# A minibinder against a VapC toxin from Thiothrix lacustris

The binder covered a largely hydrophobic surface of its target, a VapC family toxin from a type II toxin-antitoxin system. That surface ran from an exposed strand edge near the N-terminus, across the neighbouring helices, to a helical stretch further along the chain.

Target sequence: MELSSIGKGIFYLDANAFIYALEAHPEFVGQVTALFEVIAATGSTSVTSELTLAECLVKPFEKQDVGSQMQYERHISPSEALLVIPVSRQILKDAAQLRAFFKNKCRIPSI

Starting binder, 75 residues: MSSKKLIVVFFSPFSKGKLYTFKVGEIENEEQLQKVVGEVAIIVAAGEDDDDDDDEEFFEELREFFEEFKKRLSQ

This is the structural model for those sequences.
Amino acid sequence: MELSSIGKGIFYLDANAFIYALEAHPEFVGQVTALFEVIAATGSTSVTSELTLAECLVKPFEKQDVGSQMQYERHISPSEALLVIPVSRQILKDAAQLRAFFKNKCRIPSI
Amino acid sequence: MSSKKLIVVFFSPFSKGKLYTFKVGEIENEEQLQKVVGEVAIIVAAGEDDDDDDDEEFFEELREFFEEFKKRLSQ
């Protein structure tokens, strides 16, 4: 496991990190727990985006599961341990430019 | 203010939660962090919309993306 060798930093967490932790996934909760322990032990910061919350909420809304909705909103909220970055219009524009750069670099015909 | 490494942690939906880590670069201030994180979030989301289900191909594309992204940060 290379987690303990990474050291102090800023860790971007995707939607699966929150899903596996909050749902206590029997196979993956151990890895997620180990990740959070490394982050805490190194004094690191976690970061995610508001897109992560949106992605996590789809299934709870489909199932009308208010309890899960509240848990995701609670855990994907700004705190001393977690920065939640808004997705501004400027960020969307910058990301589109970057994606276009990669498409031009790859020169892949429309597949 | 000390610079901090940005590490993207990704749990693969194809390898049943296999953990992948990518060193993206050094972040020196909060404005840079917000920009970089927002771009990473959108790129990761766009990759998931792709119809490619091959774990190895998907992560190789992500690796190439983050290597180029790292070059941009070092400039």
């Amino acid at each position: 496991m290379e987690l303990s060798s990474i050291g102090k930093g800023i860790f971007y967490l995707d939607a699966n990190a929150f899903i596996y932790a909050l749902e206590a996934h029997p196979e993956f909760v151990g890895q997620v727990t180990a990740l959070f322990e490394v982050i805490a032990a190194t004094g690191s910061t976690s970061v995610t985006s508001e897109l992560t919350l949106a992605e996590c909420l789809v299934k709870p809304f489909e199932k009308q599961d208010v309890g899960s909705q509240m848990q995701y909103e609670r855990h994907i909220s700004p705190s001393e341990a977690l920065l939640v970055i808004p997705v501004s219009r400027q960020i969307l524009k910058d990301a589109a430019q970057l994606r276009a750069f990669f498409k031009n670099k790859c020169r892949i015909p429309s597949i | 203010m000390s610079s901090k490494k940005l590490i993207v942690v990704f749990f693969s939906p194809f390898s049943k939660g296999k953990l992948y880590t990518f060193k993206v670069g050094e972040i020196e201030n909060e404005e840079q962090l917000q920009k970089v994180v927002g771009e990473v979030a959108i790129i990761v989301a766009a990759g998931e919309d792709d119809d490619d289900d091959d774990d190895e191909e998907f992560f190789e594309e992500l690796r190439e993306f983050f290597e180029e992204f790292k070059k941009r940060l070092s400039q």

The binder's first strand paired with target I10 and Y12, and its second strand lay near target M1, L3 and I6. Its first helix reached from target Y12 to R99, and its second rested on target L98, F101 and F102.

Every structure and binding change described here was computed by a model that judged predicted interfaces, and none was measured. Each mutant was made from the running best and compared with it. All edits refer to binder residues.

## A41->L + F65->Y

This mutant was far less likely to bind than the starting design, by the model, and was dropped. Binder A41, in the first helix, had touched target Y12, while F65, in the second, had rested on target L98 and F102. Leucine may have crowded a tight spot, or tyrosine's hydroxyl may have suited a nonpolar patch poorly. No reliable pose emerged to distinguish these explanations.

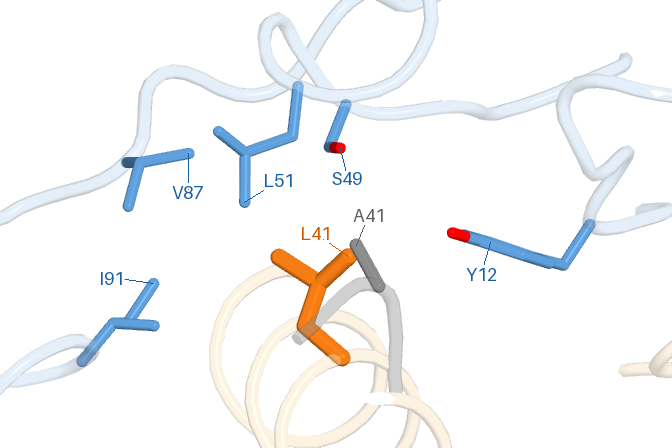
A41->L is shown near target Y12, L51 and V87, with the old side chain gray, the new one orange and target residues blue. In every panel, a dashed line is a polar contact in that particular model; the text counts only contacts that most of the models share.

## K4->D + L33->Q + Q34->H + R72->N

The predicted chance of binding fell steeply, so the starting design stayed. Binder K4 and L33 had flanked target I10, Q34 had touched target I85, and R72 had lain against target L98. Aspartate, glutamine and asparagine offered less nonpolar surface than the residues they replaced, a plausible cost, although the model could not place the mutant with confidence.

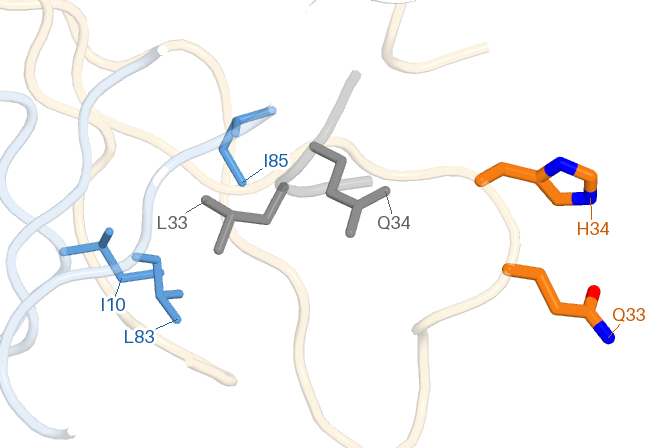
L33->Q + Q34->H are shown near target I10, L83 and I85, with the mutant laid onto the earlier pose.

## L6->S + E39->V

By the model, binding was about as likely as before, and neither edit was kept. Serine gave up the first-strand contact between binder L6 and target I10. In the first helix, valine still touched target A95 and removed the negative charge that E39 had held near target D94. The pose shifted, with binder V8 pairing to target I10 in place of K5, so gains and losses may have cancelled.

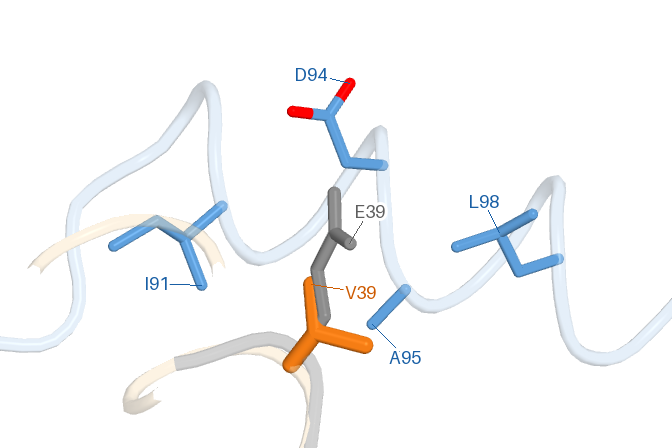
E39->V is shown beside target I91, D94, A95 and L98.

## F11->V + Q34->A

The model rated this mutant more likely to bind, and it became the running best. At the end of the first strand, binder V11 kept the backbone hydrogen bond to target N16 and the contacts with target A17, Y20 and V32, but no longer reached target L35. Binder A34 still touched target I85, and binder F10 newly met target D14. Valine favors strands and alanine favors helices, so either could have helped the binder settle.

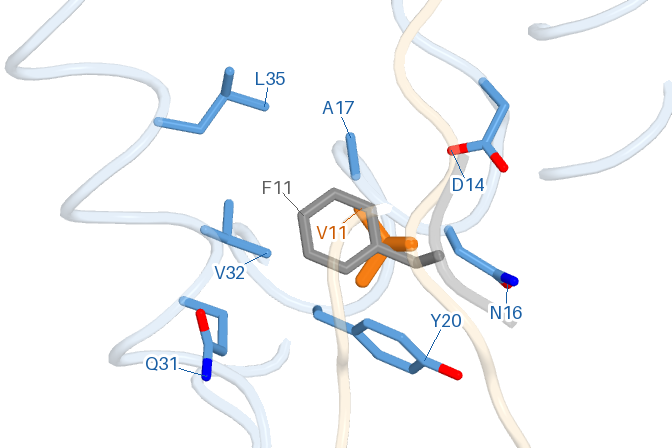
F11->V is shown among target N16, A17, Y20, V32 and L35.

## F10->H + E39->L + D50->S + R72->L

These edits left the binder less likely to bind, by the model, and were discarded. Binder H10 hydrogen-bonded to target D14, L39 lay against target D94, A95 and L98 without a repelling charge, loop residue S50 touched target P109, and L72 stayed on target L98. Those changes looked harmless locally. Losses elsewhere, at target I85, I108 and I111, may have outweighed them.

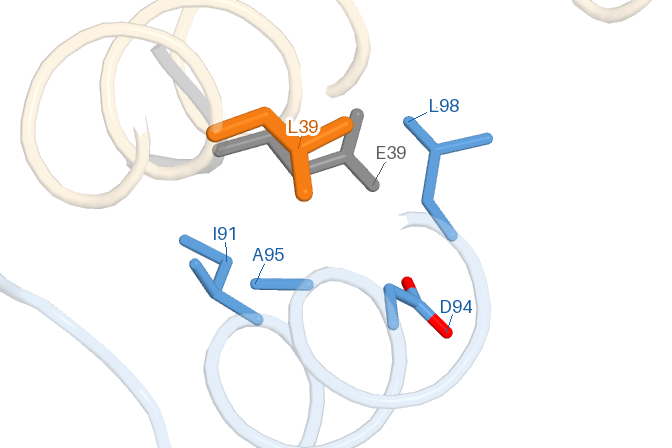
E39->L is shown beside target I91, D94, A95 and L98.

## F10->E + V11->F

Binding became much less likely in the model, which found no dependable pose, and the mutant was rejected. Binder F10 had lain against target D14, so glutamate probably brought two negative charges together. The other edit restored the starting phenylalanine near target A17 and Y20. Since that residue had allowed a pose before, glutamate was the stronger suspect.

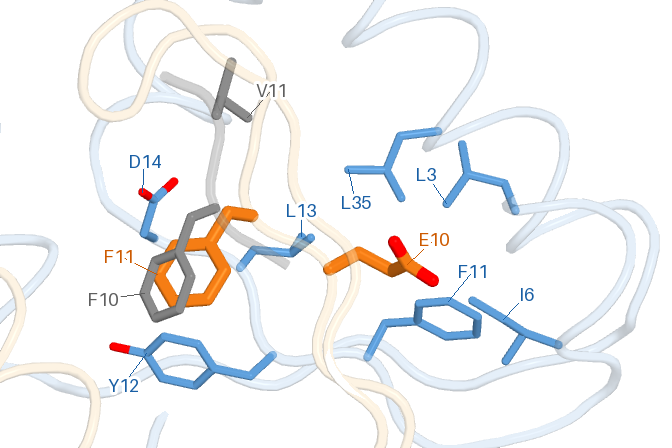
F10->E + V11->F are shown near target F11, Y12, D14 and L35, with the mutant laid onto the earlier pose.

## G17->L + T21->P

This second-strand pair was far less likely to bind, by the model, and was set aside. Binder G17 had only grazed target F28 and Q31, whereas leucine touched target Q31, V32 and L35 and made a backbone hydrogen bond to Q31. Proline exchanged the contact of binder T21 with target I6 for one with target M1. The first strand lost side-chain contacts with target I10, D14 and V32, suggesting that the added bulk had disturbed its seating.

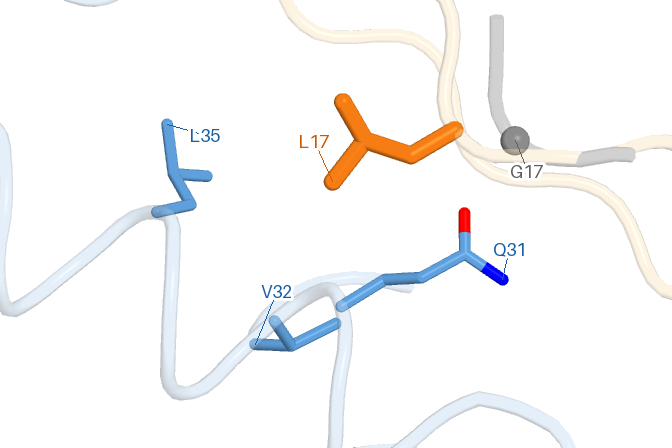
G17->L is shown near target Q31, V32 and L35, with the old binder laid onto the new pose.

## K5->A + L6->N + L33->F + K35->Q

The computed likelihood of binding dropped sharply, leaving the running best unchanged. Binder K5 had hydrogen-bonded to the backbones of target I6 and I10, L6 and L33 had packed against target I10, and K35 had brushed target I91 and D94. Alanine and asparagine may have weakened the strand, and phenylalanine may have crowded its neighbours. Without a trustworthy pose, the cause remained open.

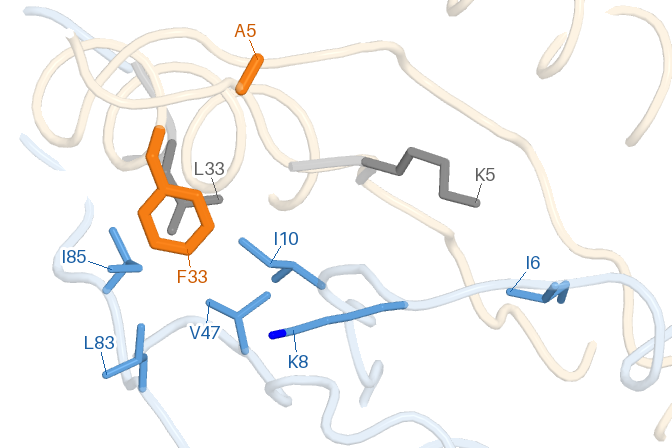
K5->A + L33->F are shown near target I6, I10, V47 and I85.

## K16->G + E39->V + D52->E + F65->A

By the model, this mutant was less likely to bind, and it was not kept. Glycine lost most of the loop contact between binder K16 and target F28. Binder V39 no longer reached target L98, and A65 kept target L98 and F102 but lost I111. Loop position 52 made no steady contact with either residue. Contacts with target I6, D14 and V32 also disappeared, consistent with a generally looser fit.

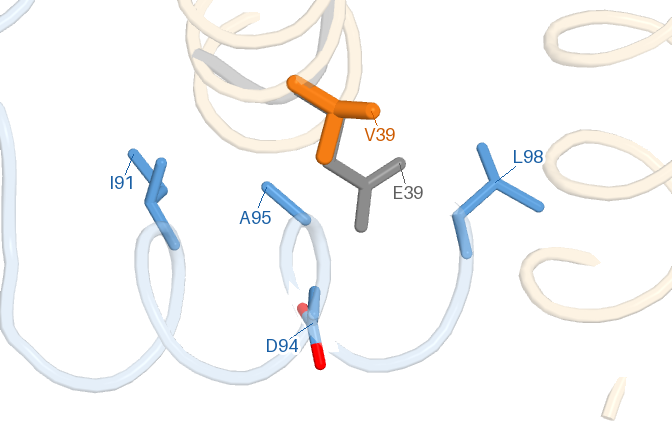
E39->V is shown next to target I91, D94, A95 and L98.

## K5->L + V40->I + E48->R

The predicted likelihood of binding rose, making this the new running best. At the end of the first helix, binder E48 had sat near the like-charged target E55, whereas arginine formed a salt bridge with target D14. Binder I40 kept the contact with target Y12. Binder L5 preserved backbone pairing with target I10 but lost lysine's hydrogen bond to target I6. The charge reversal was the clearest explanation, though it was not tested alone.

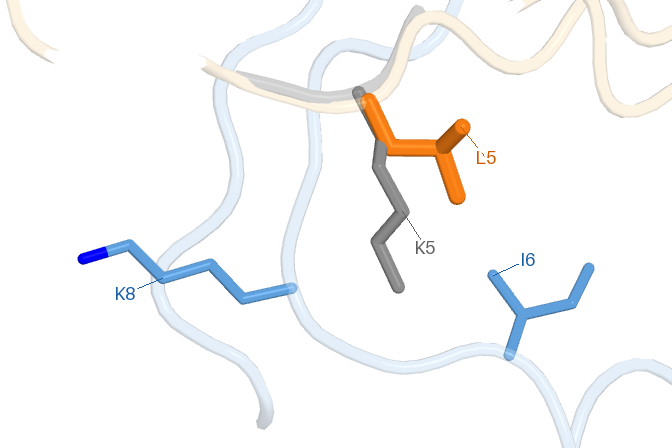
K5->L is shown beside target I6 and K8.

## L5->S + F10->L + T21->P + R48->E

This mutant was more likely to bind, by the model, and all its edits were carried forward. Binder S5 still paired with target I10, L10 still touched target D14, and P21 met target M1 in place of I6. Binder A41 gained target L51, while I42 lost target V87 and I91. Glutamate gave up the salt bridge and again sat near target E55, so the contacts did not readily explain the gain. Proline's presence here suggested that G17->L had driven the earlier loss.

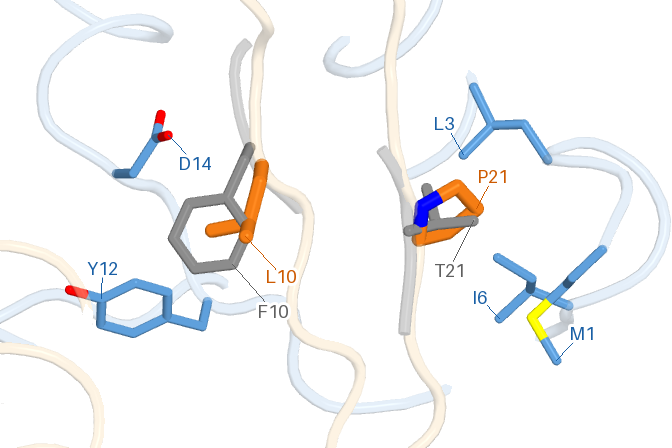
F10->L + T21->P are shown near target M1, I6, Y12 and D14.

## V8->H + A46->L + E48->M + L62->Y

The model judged binding far less likely, and the edits were abandoned. Binder H8 still touched target Y12 and added a hydrogen bond to target D14. However, binder V9 and V11 lost their backbone bonds to target Y12 and D14. Binder L46 packed against target R99, which alanine had only grazed, while M48 and Y62 made no lasting contact. The disrupted strand pairing probably cost more than the new contacts supplied.

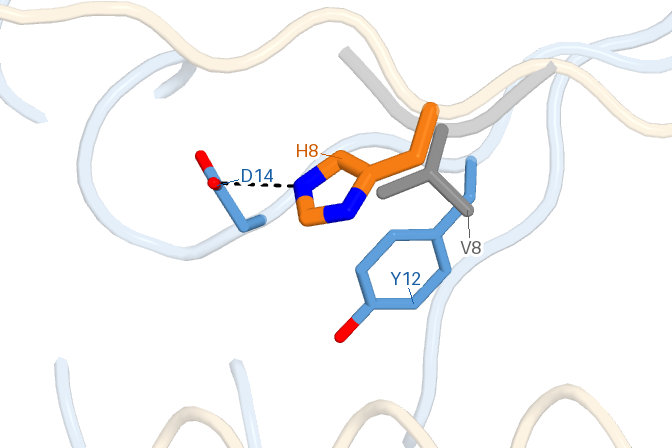
V8->H is shown beside target Y12 and D14.

## E48->R + F69->L

Binding became more likely, by the model, and this mutant took over as the running best. Binder R48 restored the salt bridge to target D14 and removed the negative charge near target E55. In the second helix, L69 kept the contact that phenylalanine had made with target L98. Arginine had now accompanied a gain in two backgrounds, which supported a positive charge here without excluding a contribution from leucine.

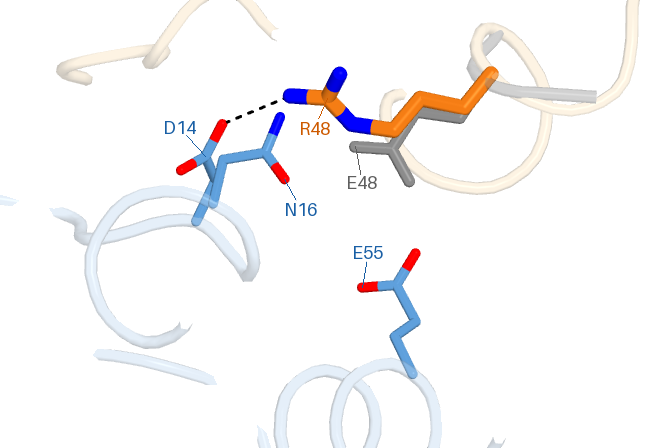
E48->R is shown near target D14, N16 and E55.

## I7->R + V9->N + F65->L

Predicted binding was far less likely, no convincing pose was found, and the mutant was dropped. Binder I7 and V9 had formed the core of the strand pairing, both lying against target F11, with I7 also touching target I6 and V9 touching target L35. Charged or polar replacements were probably a poor match for that hydrophobic face. Any effect of shrinking binder F65, on target L98 and F102, could not be separated out.

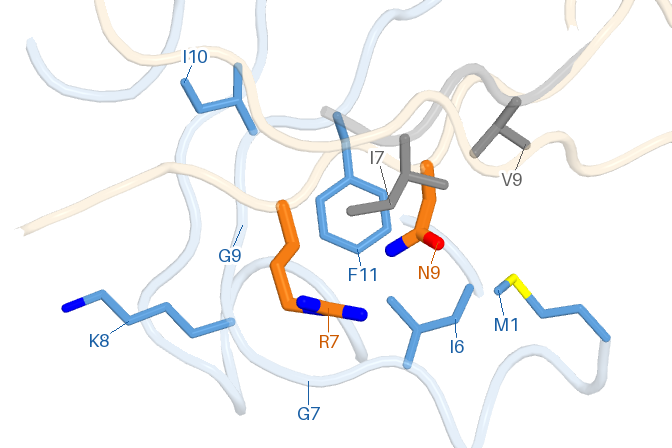
I7->R + V9->N are shown near target I6, I10 and F11, with the mutant laid onto the earlier pose.

## G38->F + A46->E

The model put this first-helix pair far below the running best in likelihood of binding, and it was discarded. Binder G38 had just brushed target I91, whereas phenylalanine met target L51, V87, I91, L92 and A95. Binder E46 turned a marginal contact with target R99 into a salt bridge. These additions looked attractive, but binder I42 lost target L92 and P21 lost target M1. The ring may have wedged the helix out of its preferred position.

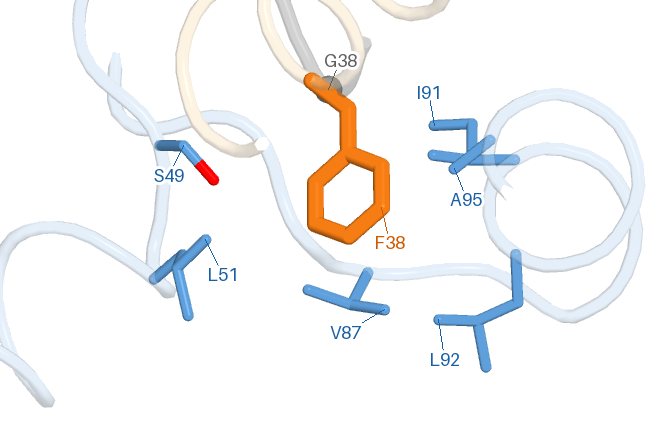
G38->F is shown among target L51, V87, I91, L92 and A95.

## A34->W + G38->M

This mutant was much less likely to bind, by the model, and was rejected. Binder W34 pressed on target I85 and M38 on target V87 and I91, where the small residues had made only slight contact. The pose moved, breaking the salt bridge from binder R48 to target D14 and the contact of binder A41 with target L51. As with phenylalanine at 38, this face of the helix seemed to lack room for bulk.

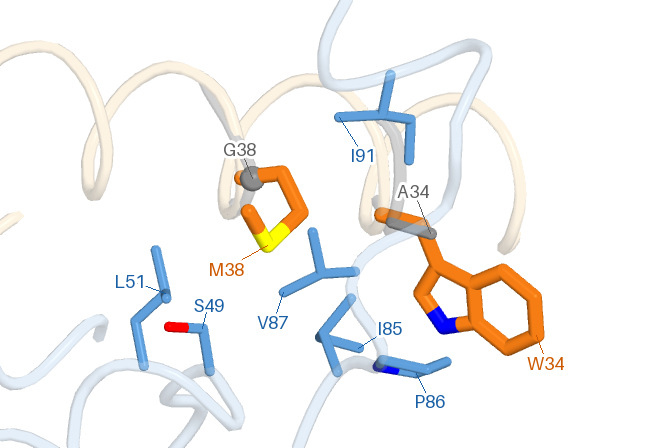
A34->W + G38->M are shown near target L51, I85, V87 and I91.

## V11->F + K16->G

The modelled chance of binding declined, so the running best stood. Binder F11 extended to target Q31, V32 and L35 but lost the backbone hydrogen bonds that valine had made to target D14 and N16. Binder G16 only skimmed target F28, against which lysine had packed. Either the larger ring or the barer, more flexible loop could have been responsible.

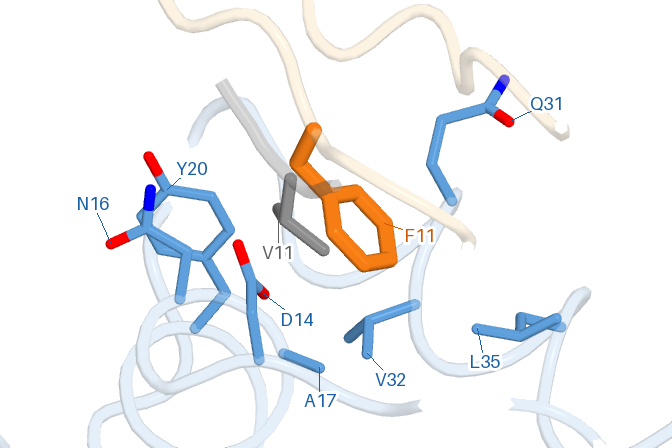
V11->F is shown among target D14, N16, A17, Y20 and L35.

## V11->F + K16->G + R48->K

By the model, this mutant too was less likely to bind than the running best, and it was not adopted. Binder K48 kept the salt bridge to target D14. Binder F11 again reached target L35, this time retaining the backbone bond to target N16 but not the one to D14, and G16 again had little hold on target F28. The repeated loss pointed to the shared edits more than to lysine.

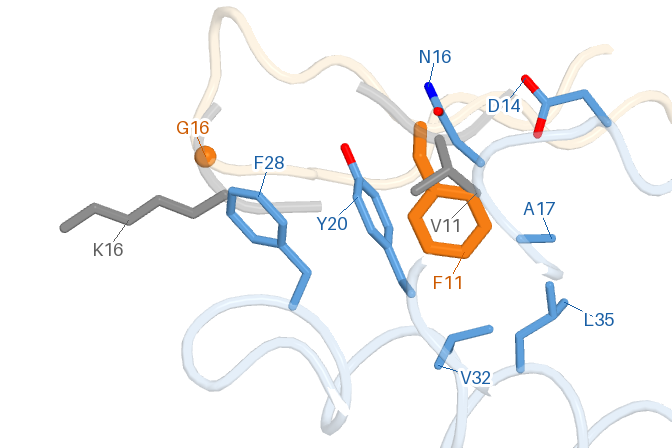
V11->F + K16->G are shown near target D14, N16, Y20, F28 and L35.

## The overall best design

The mutant made by E48->R + F69->L finished best. By the model, it was far more likely to bind than the starting design, and its interface was predicted with confidence. Its accumulated edits were K5->S + F10->L + F11->V + T21->P + Q34->A + V40->I + E48->R + F69->L.

Final sequence: MSSKSLIVVLVSPFSKGKLYPFKVGEIENEEQLAKVVGEIAIIVAAGRDDDDDDDEEFFEELREFFEELKKRLSQ

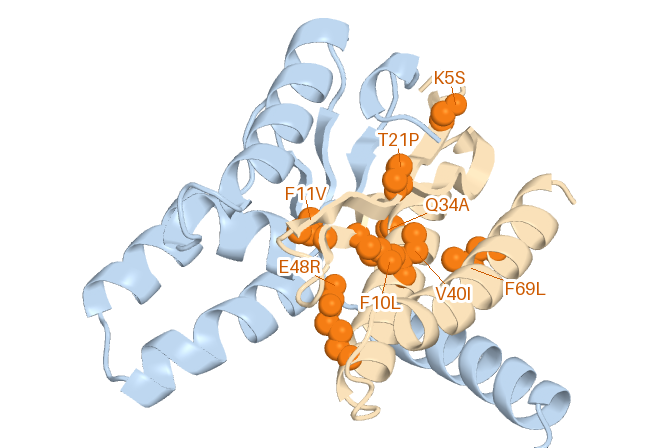
The whole final complex is shown with the target pale blue, the binder pale orange and side chains that differ from the start as orange spheres.

## What this target wants from a binder

The predictions favored an intact first strand, bonded through its backbone to target I10, Y12, D14 and N16. That strand carried branched hydrophobic residues at binder positions 7 to 9, against target F11, Y12 and L35, followed by leucine at 10 and a compact valine at 11. Lysine at binder 16, resting on target F28, fared better than glycine in the combinations tried.

Along the first helix, the predictions favored small residues at binder 34, 38 and 41. Hydrophobic side chains at 37, 40, 42 and 43 covered target Y12, V47, I85, L92, A95 and R99. A positive residue at binder 48 suited the acidic site around target D14 and E55, although one improvement came without it. The second helix covered target L98 and F102 with phenylalanine at 65 and leucine at 69. Removing the negative charge at binder 39 brought no predicted gain in any mutant tried.

The changes to avoid, by the model, were polar residues in the middle of the first strand, an acid at binder 10, and bulk at binder 17, 34, 38 or 41. Because edits always came in groups, each of these preferences was an inference. Across the mutants, extra contacts tended not to improve predicted binding when the strand pairing or helix placement suffered.